Designing a minibinder against E. coli YghW

How can a small helical protein cover a hydrophobic surface while satisfying the charges around it? That is the problem at this site on YghW, an uncharacterized protein from Escherichia coli O6:H1. Its helices display leucine, methionine and phenylalanine beside acidic and basic side chains, which are costly to bury without partners.

Target sequence: MNNHFGKGLMAGLKATHADSAVNVTKFCADYKRGFVLGYSHRMYEKTGDRQLSAWEAGILTRRYGLDKEMVMDFFRENNSCSTLRFFMAGYRLEN

Starting binder: SEAHRYARRAVFEAILAAVERAVEEDRSKREMYEAVLEAIDRVGRREMARLPEIAPPGGEAEMARAIREVVGDSRGFLERAARELLNA

The predicted pose of the binder on its target:
């Protein structure tokens, strides 16, 4: 199976809570990146708030030990730095 | 708004269905990415064609705007992942 990102993405899209760091941290980086993005998009579906969704993605990126440079590009908008700034705020605040 | 909630739900379901199918069929990241983007575009076109049926009376303009905005937001999110999925 070469699509661990897709498996992670599916899991994130279905997740009701982003709390199981132990269960997610045992997976490869592709799965974890997919999960972060899927969960972020689920937050967008629920709230309509792209900034909050990016902030949550930043928190999870830090929590899961992911290289922020590999995730932050997903929130880089051509016409605005707002979602990227929120991503970075979440990333910086998470311990 | 109610229109944006409807649009977000419709697009989300299309994304999830495309991802589930790609994972079930063991498709590559590239094949999945392409299928998801196509699903977003397709649901957008489908819902726009159904405006008289899905919008409340007098609400077609708001529903059309909501569909376009949500499709654009969702597509932009996934297009920015292209470096990770297609070219990295």
């Amino acid at each position: 199976m070469n699509n661990h990102f897709g498996k992670g993405l599916m899991a994130g899209l279905k997740a009701t809570h982003a709390d199981s760091a132990v269960n997610v941290t045992k997976f490869c980086a592709d799965y974890k990146r997919g999960f972060v993005l899927g969960y972020s998009h689920r937050m967008y579906e629920k709230t309509g708030d792209r900034q909050l969704s990016a902030w949550e993605a930043g928190i999870l990126t830090r929590r899961y030990g992911l290289d922020k440079e590999m995730v932050m590009d997903f929130f880089r908008e051509n016409n605005s730095c707002s979602t990227l700034r929120f991503f970075m705020a979440g990333y910086r605040l998470e311990n | 708004s109610e229109a944006h909630r409807y649009a977000r739900r419709a697009v989300f379901e299309a994304i999830l269905a495309a991802v589930e199918r790609a994972v079930e069929e063991d498709r590559s990241k590239r094949e999945m990415y392409e299928a998801v983007l196509e699903a977003i575009d397709r649901v957008g076109r489908r819902e726009m064609a159904r405006l008289p049926e899905i919008a409340p009376p007098g609400g077609e303009a708001e529903m059309a705007r909501a569909i376009r905005e949500v499709v654009g937001d969702s597509r932009g999110f996934l297009e920015r992942a292209a470096r990770e999925l297609l070219n990295a």

All structures and outcomes here are computer predictions of binding, with nothing measured. Each candidate edits the working design, meaning the best binder so far, and is compared with it.

1. Q: Binder E25, on helix 1, has no lasting contact with the target. What does E25G do?
A: The prediction is about level, so E25 stays. Glycine makes no lasting contact either, and although a few contacts change elsewhere, this side chain seems to contribute little.

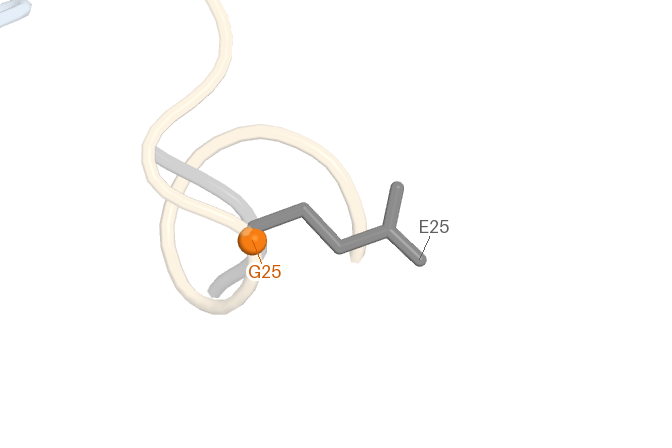
E25G, with no target residue near enough to draw; close-ups show the old side chain in gray, the new in orange and target residues in blue. These views use one predicted model apiece and draw its polar contacts as dashes; the text follows the consensus of the predictions, so the two can differ.

2. Q: Binder D26, in the loop after helix 1, rests against target M1. How does D26W fare?
A: It comes out far behind in the prediction and is dropped. Tryptophan reaches target M1 and N3, but the binder shifts, and its R8 loses hydrogen bonds to the backbone of target Y44 and E45. Accommodating the bulky ring probably disturbs the wider fit.

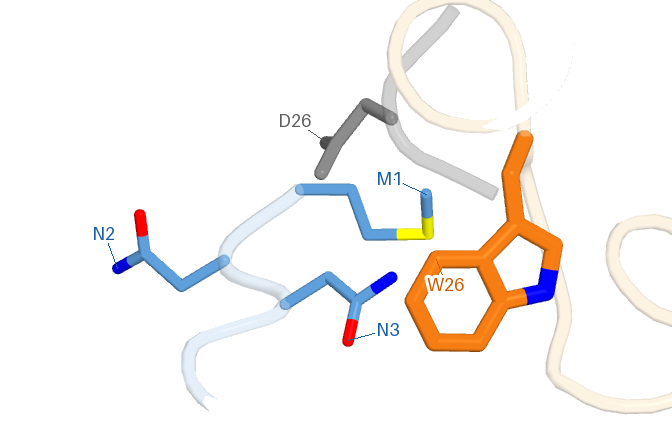
D26W beside target M1, N2 and N3.

3. Q: Binder F12 touches target L13, R42 and E45; D26 touches target M1; M32 touches target N3, F5, G6 and L9; and E84 touches target F74. What follows from combining F12Y, D26N, M32T and E84R?
A: The result is roughly a tie, and the set is not kept. Y12 and N26 hydrogen-bond to the target backbone at L13 and M1, respectively. T32 trades packing for a hydrogen bond to target N3, while R84 pairs with target D73 but nears the like-charged target R76. Gains and losses may cancel.

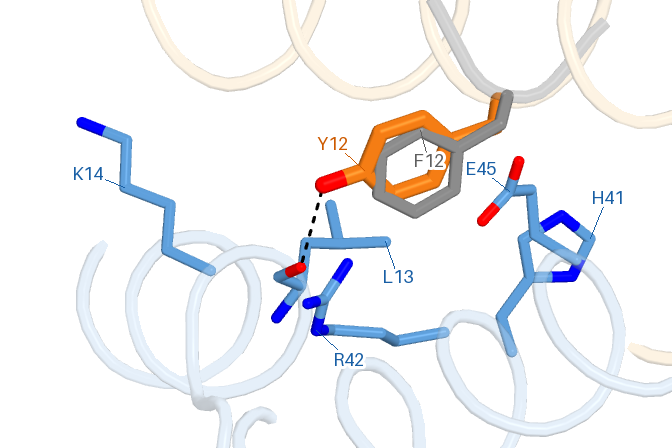
F12Y among target L13, K14, H41, R42 and E45.

4. Q: Binder R9, on helix 1, forms a salt bridge with target E45. What happens with R9N?
A: The candidate falls behind in the prediction, so R9 remains. Asparagine hydrogen-bonds to target E45, and binder R80 loses its bond to the backbone of target R76. In this particular design, either that loss or the missing charge pair could be responsible.

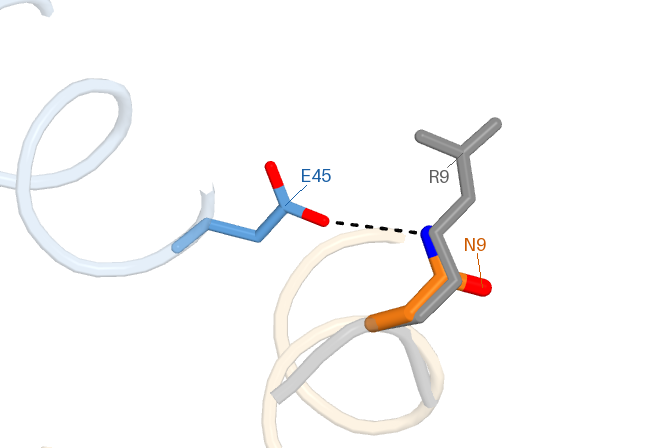
R9N opposite target E45.

5. Q: Binder E84, on helix 3, lies against target F74. What does E84R do alone?
A: It comes out slightly ahead and enters the working design. Arginine still touches target F74, and adds a salt bridge to target D73 and a hydrogen bond to the backbone of target E69. A positive charge likely suits this acidic edge better.

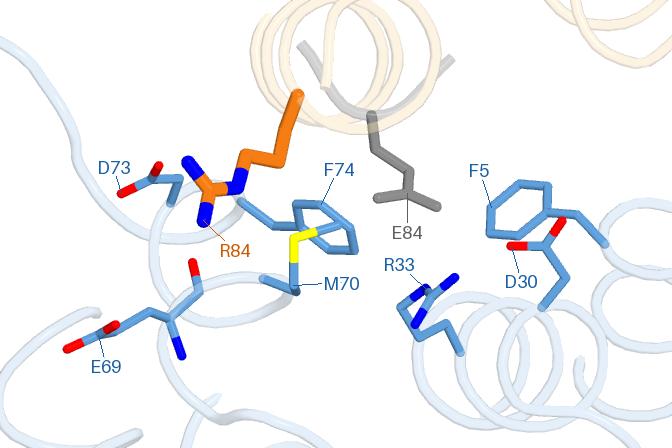
E84R with nearby target residues, including E69, M70, D73 and F74.

6. Q: Binder L78, on helix 3, makes no sustained target contact. How does L78Y compare?
A: The prediction puts it ahead, and it is carried forward. Tyrosine nestles against target L9, L37 and H41 and hydrogen-bonds to that histidine. Its longer reach probably fills a space that welcomes both a nonpolar ring and a polar tip.

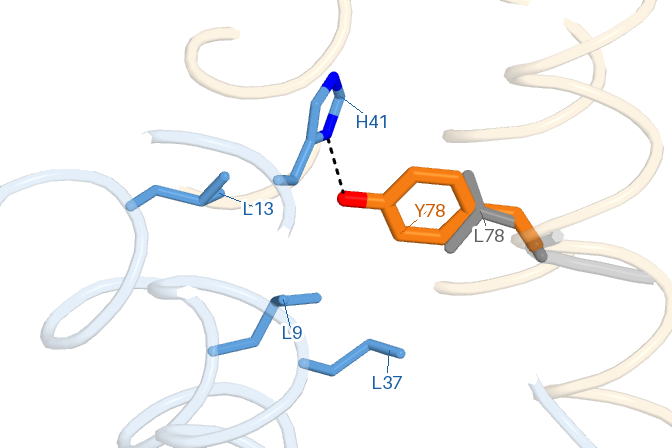
L78Y with target L9, L13, L37 and H41.

7. Q: Binder L16, on helix 1, touches target L13 and K14. In the loop, D26 touches target M1 and the R27 backbone bonds to target N3. On helix 3, F77 meets target L37, F74 and F75. What about L16E, D26N, R27F and F77L together?
A: They edge slightly ahead, and all four are kept. E16 exchanges packing for a salt bridge with target K14, N26 and F27 preserve the loop contacts, and L77 adds target H41 to the old partners. Binder R84 loses touch with target F74. The new charge pair or the leucine's fit may help, but no single edit can take the credit.

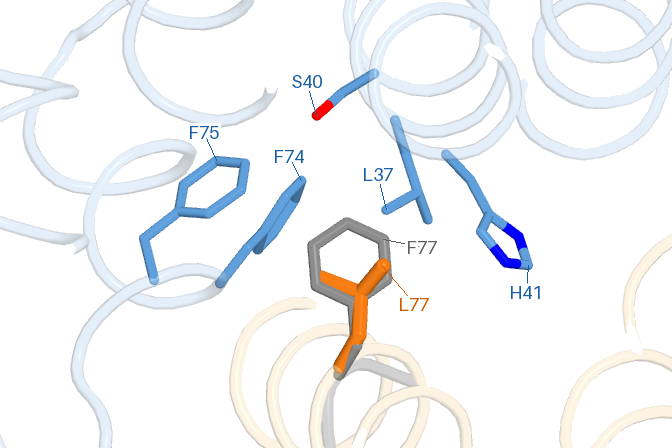
F77L among target L37, S40, H41, F74 and F75.

8. Q: Binder V70, on helix 3, only grazes target Y44. What is the effect of V70T?
A: The two designs finish about even, and V70 stays. Threonine, similar in size but more polar, finds no regular target partner, which suggests a peripheral position.

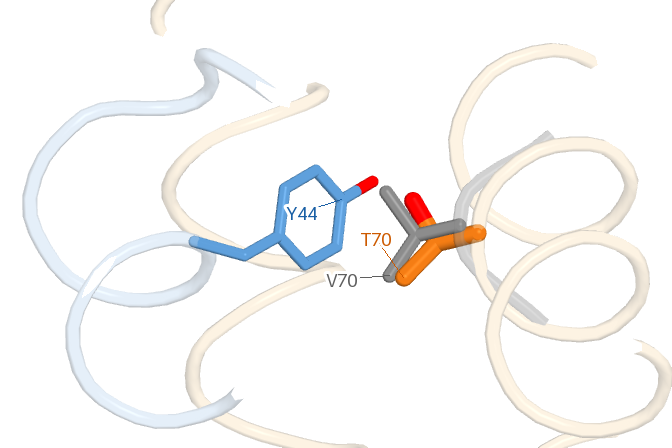
V70T near target Y44.

9. Q: Binder R84 now lies against target M70 and D73, forming a salt bridge with the latter. Where does R84K land?
A: About level, so arginine is retained. Lysine makes the same contacts, although binder R9 loses its bridge to target E45. Either long, positive side chain appears to serve here.

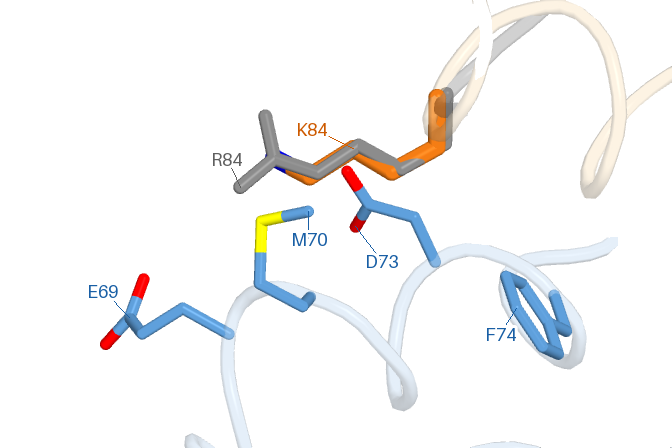
R84K beside target E69, M70, D73 and F74.

10. Q: Binder E20, on helix 1, touches target M10 and forms a salt bridge with target K14. What does E20M change?
A: The prediction hardly moves, and E20 stays. Methionine lies against both residues without the charge pair, so covering this surface may matter as much as matching its charge.

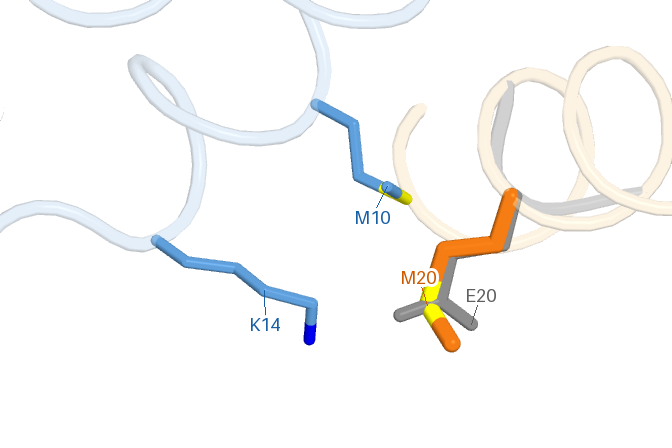
E20M with target M10 and K14.

11. Q: Binder R9 still pairs with target E45. How does R9N fare in the present working design?
A: This time it draws about level, and it is not adopted. Asparagine again hydrogen-bonds to target E45, but no contacts are lost elsewhere. The value of R9 seems to depend on the surrounding interface.

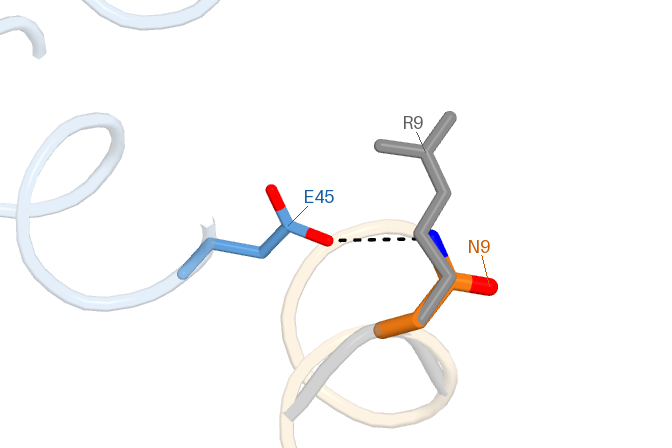
R9N alongside target E45.

12. Q: Binder Y33, on helix 2, leans on target F5. What comes of Y33F?
A: It comes out ahead and joins the working design. Phenylalanine keeps that contact, and binder R84 regains its contact with target F74. A ring without a hydroxyl may be easier to bury here, though the contacts alone do not settle the reason.

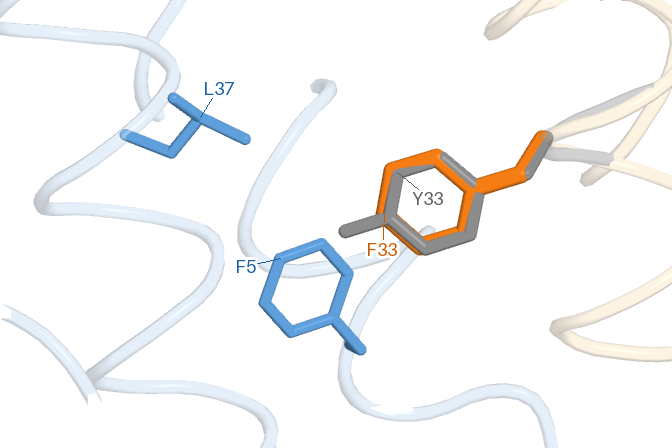
Y33F near target F5 and L37.

13. Q: On binder helix 1, F12 touches target L13, H41, R42 and E45, and I15 touches target H41. On helix 3, D73 hydrogen-bonds to target Y44 and meets target R50, while A81 touches target F74. What do F12D, I15N, D73Y and A81L do together?
A: The candidate lands far behind and is discarded. It cannot be placed reliably on the target, so there are no new contacts to read. Losing hydrophobic side chains at 12 and 15 is a plausible cause, as is crowding at 81.

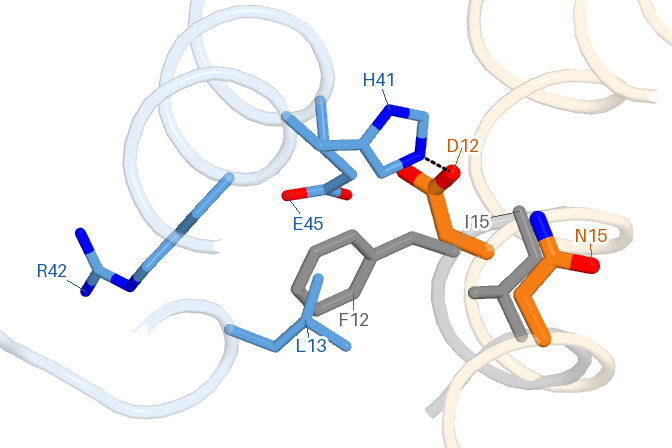
F12D and I15N with target L13, H41, R42 and E45.

14. Q: Binder D73 bonds to target Y44 and rests against target R50. What does D73Y do by itself?
A: It is about even in the prediction, so aspartate stays. Tyrosine lies against both residues, perhaps offsetting the lost hydrogen bond. This edit alone therefore does not explain the previous candidate's fall.

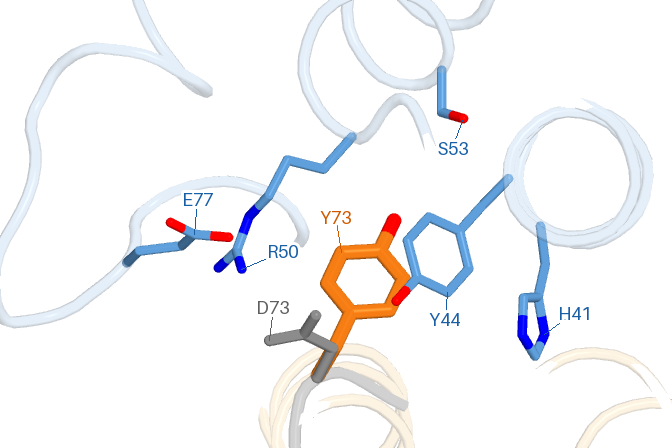
D73Y among target H41, Y44, R50, S53 and E77.

The best design overall is candidate 12, which carries L16E, D26N, R27F, Y33F, F77L, L78Y and E84R. It comes out far ahead of the start in the prediction, with a confidently modelled interface.

Final sequence: SEAHRYARRAVFEAIEAAVERAVEENFSKREMFEAVLEAIDRVGRREMARLPEIAPPGGEAEMARAIREVVGDSRGLYERAARRLLNA

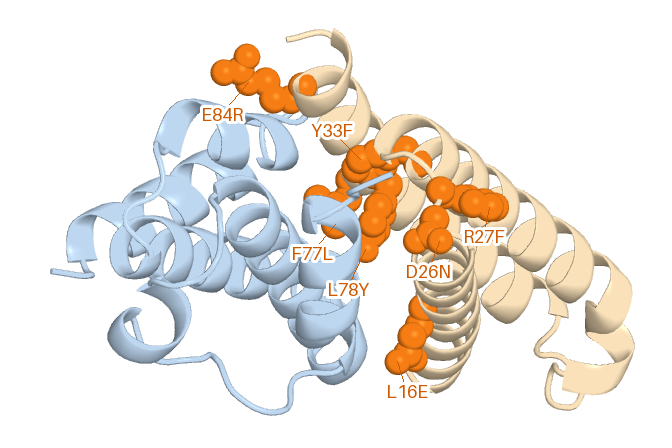
The final complex, with the target pale blue, the binder pale orange and side chains that differ from the start as orange spheres.

What does YghW want from a binder? The predictions favor a broad hydrophobic face. Binder F12, I15, V19 and V23 cover target L9, M10, L13 and H41; binder M32 and F33 meet target F5; and binder L77, A81 and L85 gather around target F74. The clearest single-edit preferences are tyrosine at 78, which can hydrogen-bond to target H41, and phenylalanine over tyrosine at 33.

Around that face, the predictions modestly favor arginine or lysine at 84, opposite target D73. The best model also has binder R8 bonding to the target backbone, and binder E16 and E20 pairing with target K14, though methionine serves about as well at 20. Binder K29 and R80 pair with target D30 and E77, respectively. Binder positions 25, 70 and 73 tolerate the single edits tried. The predictions argue against tryptophan at 26, and against combining polar residues at 12 and 15 with larger ones at 73 and 81.